The target was cytidine deaminase from Cucujiformia.

Target sequence: MSSSDPTSANVVKFASLDSETQALLRQATASRLFAYCPYSKFQVGAAVATTTGAIFGGCNIENSAYTVGICAERTALAKAISEGFQSFKAVAVIGNQENVYTTPCGACRQFMSEYGNMKIFISKSDLEHVFVTDLGQLLPHQFQSPTINQ

Starting minibinder: QNESEILDEIFDYLIELARILLKKGANEDTRQLIRELINALLFDKDPEELKELIKEIAEKFMKASGDDDDGEEVAKMLASIVKKFLKIYEKQ

Predicted complex (target, then binder):
Amino acid sequence: MSSSDPTSANVVKFASLDSETQALLRQATASRLFAYCPYSKFQVGAAVATTTGAIFGGCNIENSAYTVGICAERTALAKAISEGFQSFKAVAVIGNQENVYTTPCGACRQFMSEYGNMKIFISKSDLEHVFVTDLGQLLPHQFQSPTINQ
Amino acid sequence: QNESEILDEIFDYLIELARILLKKGANEDTRQLIRELINALLFDKDPEELKELIKEIAEKFMKASGDDDDGEEVAKMLASIVKKFLKIYEKQ
Repeated sequence: MSSSDPTSANVVKFASLDSETQALLRQATASRLFAYCPYSKFQVGAAVATTTGAIFGGCNIENSAYTVGICAERTALAKAISEGFQSFKAVAVIGNQENVYTTPCGACRQFMSEYGNMKIFISKSDLEHVFVTDLGQLLPHQFQSPTINQ
Repeated sequence: QNESEILDEIFDYLIELARILLKKGANEDTRQLIRELINALLFDKDPEELKELIKEIAEKFMKASGDDDDGEEVAKMLASIVKKFLKIYEKQ
């Protein structure tokens, strides 16, 4: 079993999660419906929770120049940051791949890492089972900028 | 049936309603109505305020959907959402 695969120890039933986490996953599910993805036809939703409990949702936004697109996680974070939030505790990601959970891409993991560690909840839109992890597990040995002014 | 199960059913109906409306080529007014309904369900925690808002949003959806067969199905789904939400208050 690869280190990136969910296991019985880190996959839980949606119903066993607390109400705040369920609300986060539901926001990501709803946000997924608004994805602009004519090229892949693959809708992804995300939601971010601030440490104060505010929730912002986002969806993937594709572009004909593929590198110009923005993923659901960065969309959600950009909304929250544009509203003045810079402290986050959790992200939810919703995508409907058949045999794998839709984990954040590497660019999104690096983007999130600027704001510290956070819980990450990954599920399909039926919200039956949830892969529970955190950014430290998904981005081991993250880049740390050299300290210039100590 | 407890409150959590009723809210799950309401959410499922809302997601399916939104999927139907968006797939039919939702214009901006319809998209905004869908966003308002989602926000009302997910973020309004005051039972009386949420009940009143859902009824108001349901009326907007019925006007936006028109009177064709698809509009009648949307109206039935919205009526079911309102009924299920009202059951939550009966258990207080």

All structures here were computed, and every effect on binding is a prediction drawn from them, not a measurement.

## Step 1: I15V and L22Y

Per the model, I15V with L22Y probably lowered affinity sharply, so the starting design remained the running best. Both positions sat on the binder's first helix, where I15 had rested against target A30 and L33, and L22 against target L33 and F34. The variant could not be docked reliably. Valine shortens one hydrophobic contact and tyrosine adds bulk and a hydroxyl to the other, so either could have spoiled the fit.

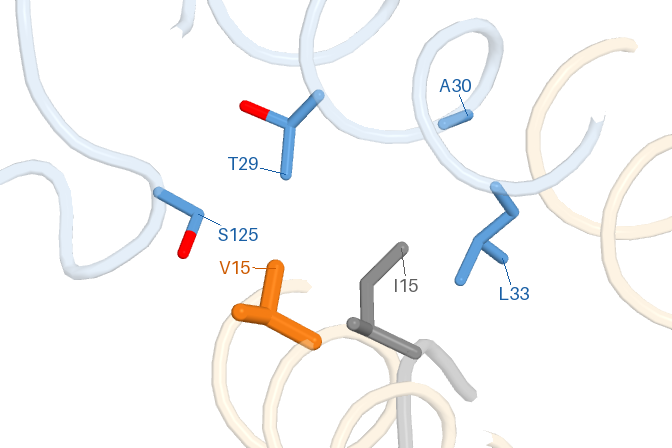
I15V near target T29, A30 and L33, with the old side chain gray, the new one orange and target residues blue. Only one of the repeated predictions is pictured each time, with dashes for its possible hydrogen bonds; the description keeps to bonds found in a majority of the models.

## Step 2: R19E and F43Y

Versus the running best, the R19E/F43Y variant was predicted to be the stronger binder, and both mutations were kept. On the first helix, R19 had made no lasting contact, whereas E19 formed a salt bridge with target R32 and lay against target L33. On the second helix, F43 had leaned on target Q27 and I55, while Y43 hydrogen-bonded to Q27. Both new polar interactions plausibly helped, though their shares could not be separated.

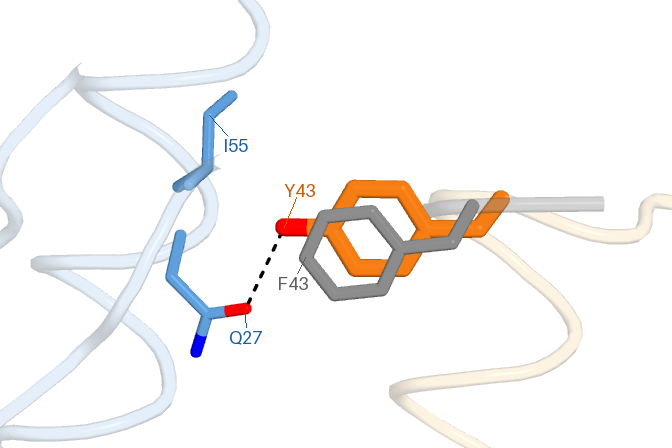
F43Y with target Q27 and I55.

## Step 3: F11Y and L22N

Once F11Y and L22N were introduced, the binder became much weaker in the model, and both were dropped. F11, on the first helix, had covered target R26 and T29, and L22 had covered target L33 and F34. No dependable complex emerged. Both mutations put polar groups into packing positions, where the cost of shedding water may have gone unpaid.

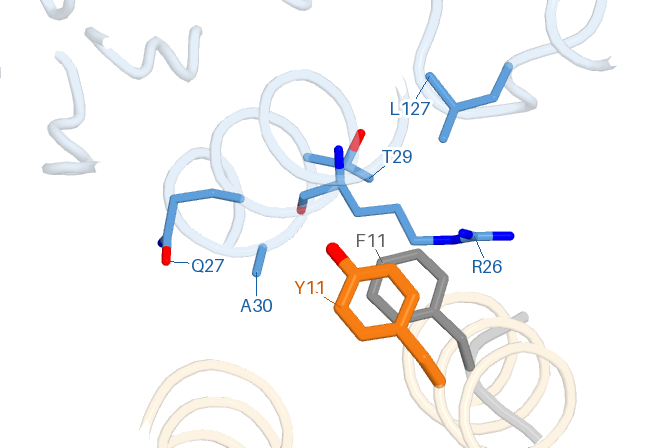
F11Y among target R26, T29, A30 and L127.

## Step 4: D8A and E19L

The model suggested that D8A with E19L greatly reduced affinity, and the pair was discarded. Along the first helix, D8 had been salt-bridged to target R26 and E19 to target R32. The variant's placement was too uncertain to assign contacts. Losing both acidic partners for these arginines was a likely cause.

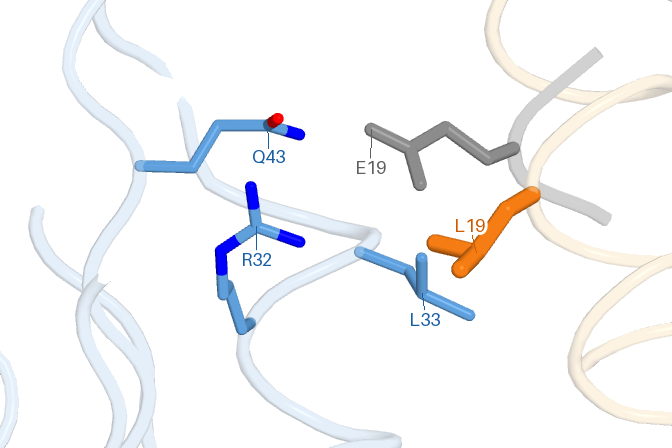
E19L near target R32, L33 and Q43, with the variant laid onto the earlier design's pose.

## Step 5: L41F and E56Q

Against the running best, L41F/E56Q was probably the tighter binder, and it was carried forward. Neither position 41 on the second helix nor position 56 on the third touched the target consistently, before or after. Binder I38 even lost its contact with target A30, so the contacts did not explain the gain.

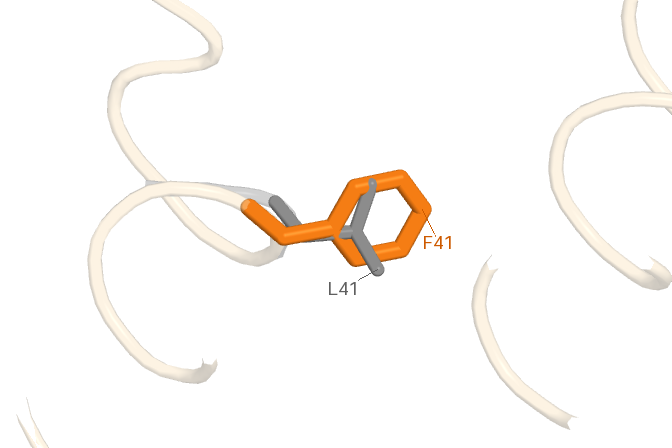
L41F, with no target residue close enough to draw.

## Step 6: A26P and L42I

With A26P and L42I in place, predicted binding tightened, giving a new running best. Binder position 26, in a loop, stayed clear of the target. On the second helix, L42 had contacted target R26 and Q27, while I42 met target A23 and R26. Binder F11 also reached target L127 and I38 regained target A30, although binder K45 came near the like-charged target R26.

The branched isoleucine may have seated the helices better, or proline may have stiffened the loop.

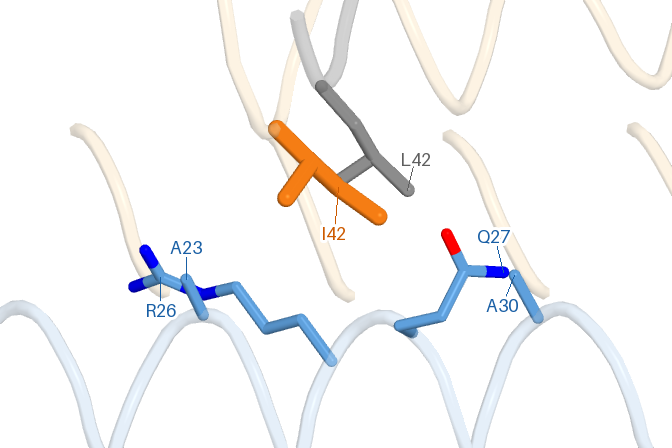
L42I with target A23, R26, Q27 and A30.

## Step 7: R31Q and Y43H

According to the model, R31Q with Y43H probably cost a great deal of affinity, and neither was kept. Position 31, on the second helix, only grazed target F34 as either residue. Y43 had hydrogen-bonded to target Q27, but the shorter H43 hardly reached it.

Binder I42 picked up Q27 and K45 moved away from target R26, without rescuing the design. The lost hydrogen bond was the most visible suspect.

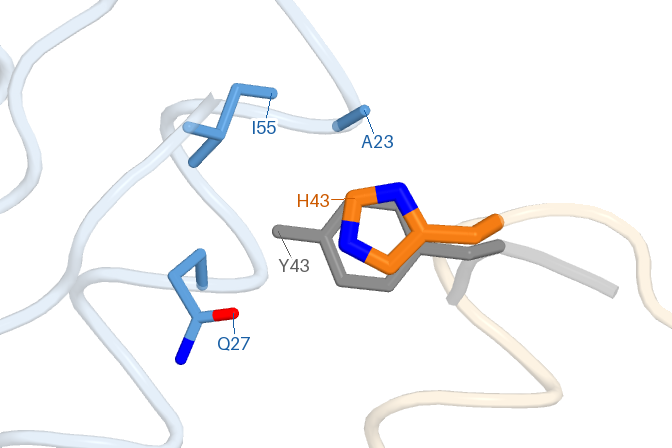
Y43H with target A23, Q27 and I55.

## Step 8: N39R and I42V

Compared with the running best, N39R/I42V was expected to bind more weakly and was set aside. On the second helix, N39 had brushed target Q27, whereas R39 brushed target F34. V42 gave up isoleucine's packing on target A23 and R26 for marginal contact with Q27 and A30.

The whole binder shifted. Its D8 and D12 gained interactions with target R26, and I38 with L33, but F11 lost target T29 and L127, and I15 lost T29. A smaller residue at 42 or a long cation at 39 may have unsettled the fit.

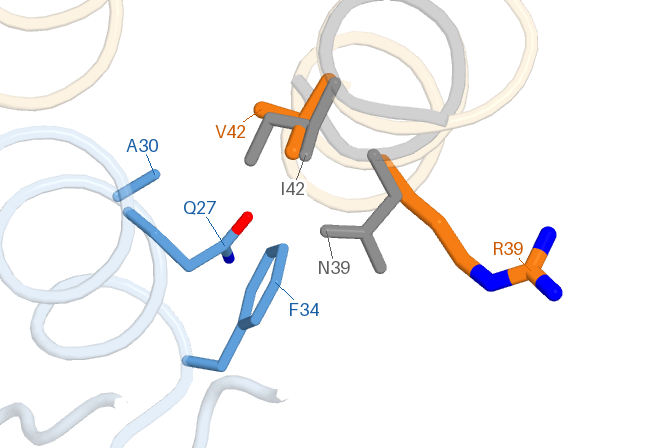
I42V and N39R near target Q27, A30 and F34, with the old binder laid onto the new pose.

## Step 9: E19G and R31M

After E19G and R31M went in, modelled binding weakened, so the running best stood. By then E19 lay against target L33 without a steady salt bridge, and glycine removed that contact. M31 packed on target F34 more fully than R31 had, but evidently not enough to compensate. Glycine may also have destabilized the first helix.

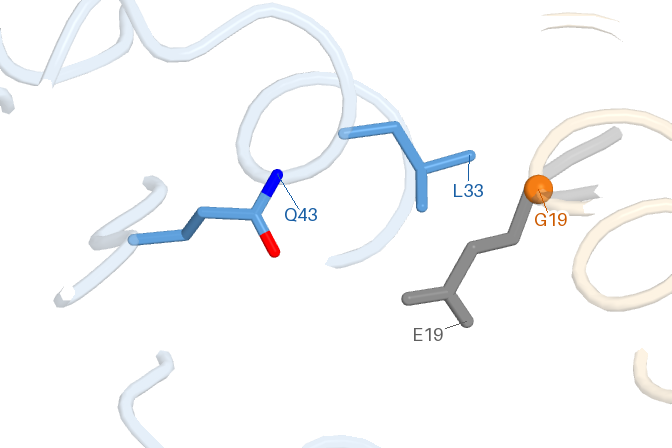
E19G near target L33 and Q43.

## Step 10: M62V, K87I and E90A

Per the model, M62V, K87I and E90A together probably left affinity about the same, and they were not adopted. Position 62 lay on the third helix and positions 87 and 90 on the fourth. None engaged the target in either form, consistent with the neutral result.

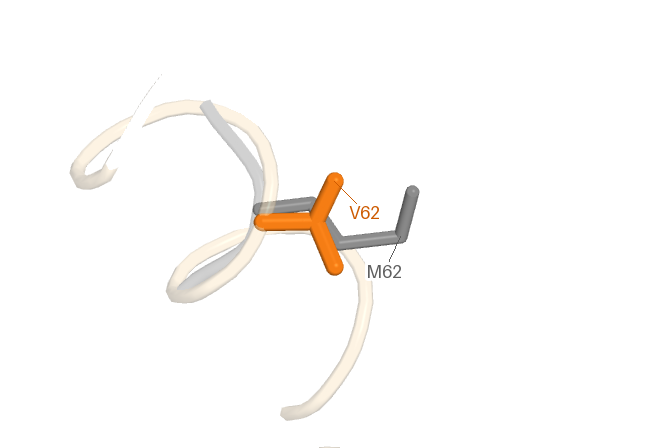
M62V, with no target residue within drawing range.

## Step 11: E19L and L22I

Versus the running best, E19L/L22I was predicted to be a far weaker binder and was dropped. E19 had touched target L33, and L22 both L33 and F34, but the variant had no trustworthy binding mode. Isoleucine preserves hydrophobicity while branching closer to the backbone, so shape may have mattered at 22. However, E19L had also accompanied the collapse in step 4 and could have been responsible.

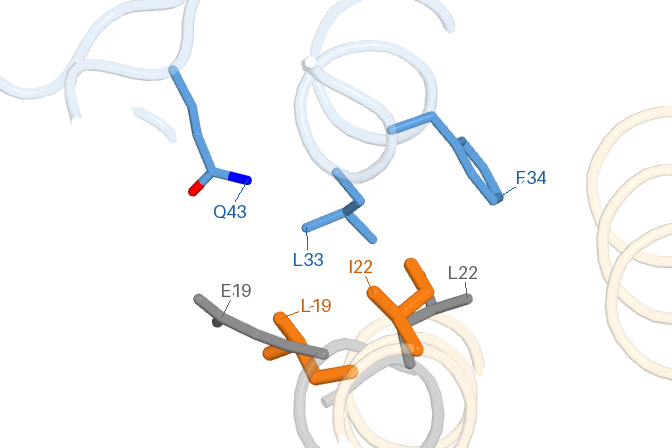
L22I and E19L with target L33, F34 and Q43.

## Step 12: I15L and I38L

Once I15L and I38L were introduced, predicted binding became neither tighter nor weaker, and the isoleucines stayed. I15 had spanned target T29, A30 and L33, while L15 held only T29. On the second helix, L38 met target A30 just as I38 had. Keeping the same size and hydrophobicity seemed sufficient here, despite the narrower contact at 15.

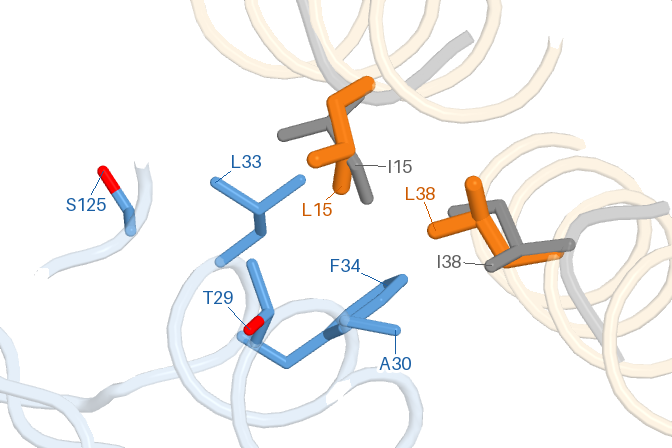
I15L and I38L with target T29, A30, L33 and F34.

## Step 13: R35K, N39E and D67N

The model indicated that R35K, N39E and D67N together probably boosted affinity, and all were kept. On the second helix, K35 preserved arginine's packing on target F34, and binder R31 settled against that ring too. Where N39 had only skimmed target Q27, E39 packed against it and formed a hydrogen bond. Loop position 67 remained out of contact.

Glutamate's extra reach toward the Q27 amide offered the clearest explanation, though N39E was never tested alone.

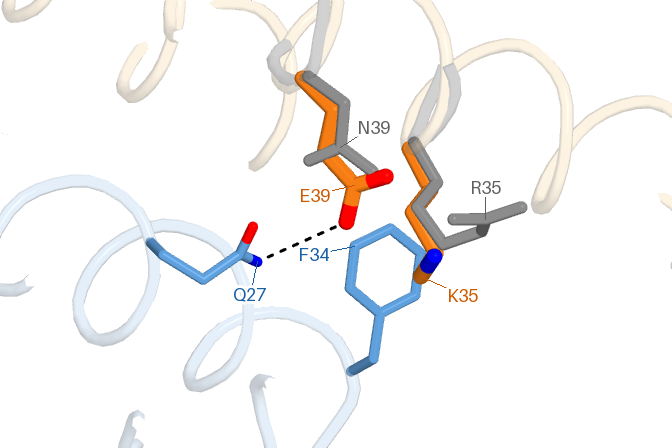
R35K and N39E with target Q27 and F34.

## Step 14: K51I and S65V

Relative to the running best, K51I/S65V was computed to be about as good a binder and was not retained. Both third-helix positions lacked stable target contacts before and after, so the added hydrophobicity apparently had no partner on the target.

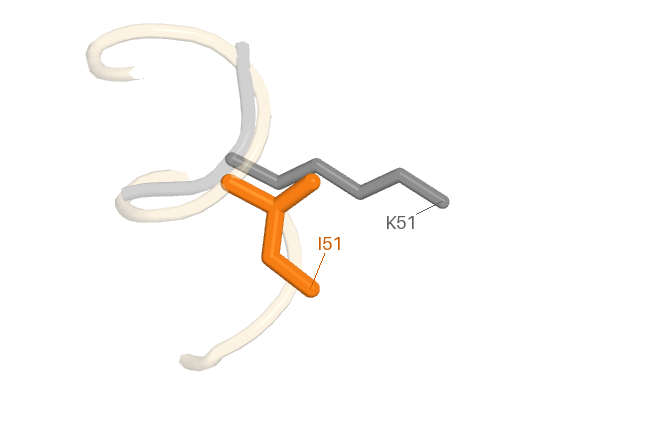
K51I, with no target residue near enough to show.

## Step 15: E19D and R31G

With E19D and R31G introduced, the binder became weaker in the prediction, and both were rejected. D19 kept the negative charge and the contact with target L33, but G31 lost most of arginine's packing on target F34. Binder K45 no longer sat near target R26, yet that did not offset the loss. Uncovering F34 may have hurt, and both new residues also favor helices less.

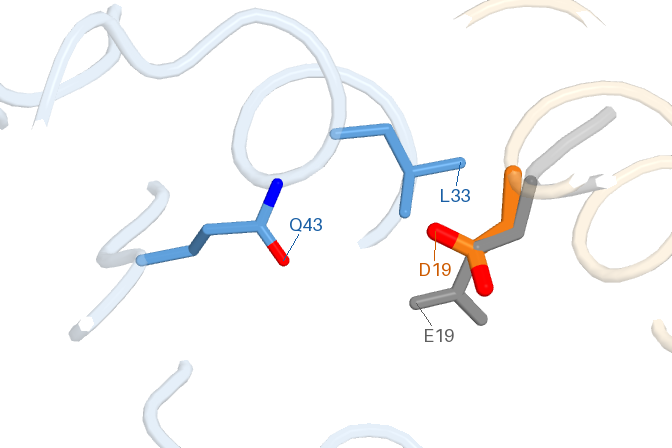
E19D near target L33 and Q43.

## The overall best and what the target wants

The design from step 13 was the overall best, with a confidently modelled interface and far stronger predicted binding than the start. It carried R19E, A26P, R35K, N39E, L41F, L42I, F43Y, E56Q and D67N.

Final sequence: QNESEILDEIFDYLIELAEILLKKGPNEDTRQLIKELIEAFIYDKDPEELKELIKQIAEKFMKASGNDDDGEEVAKMLASIVKKFLKIYEKQ

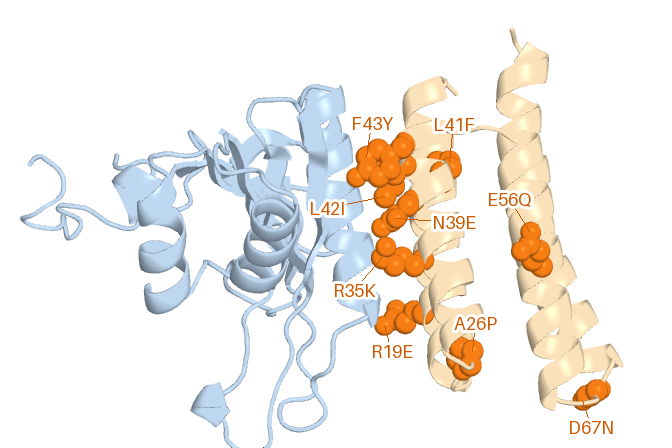
The final complex, with the target pale blue, the binder pale orange and side chains that differ from the start as orange spheres.

The predictions favored two binder helices laid along the target's helical surface from A23 to F34. The first supplied an acidic D8 for target R26, an aromatic F11 over R26, T29 and L127, and isoleucine or leucine at 15. It continued with E19 against target L33 and L22 against L33 and F34.

On the second helix, the model favored the long side chains of R31 and K35 over target F34, isoleucine or leucine at 38 over A30, and I42 against A23 and R26. Target Q27 was best served by hydrogen-bonding partners with enough reach, E39 and Y43. Binder K45 remained near target R26, a possible repulsion never tested directly.

The predictions argued against replacing L22, E19 or R31, adding polarity at 11, shortening 42 or 43, removing the charge at 8, or placing arginine at 39. Each of those changes came paired with another mutation, so the warnings are firmest where losses recurred, at 19, 22 and 31.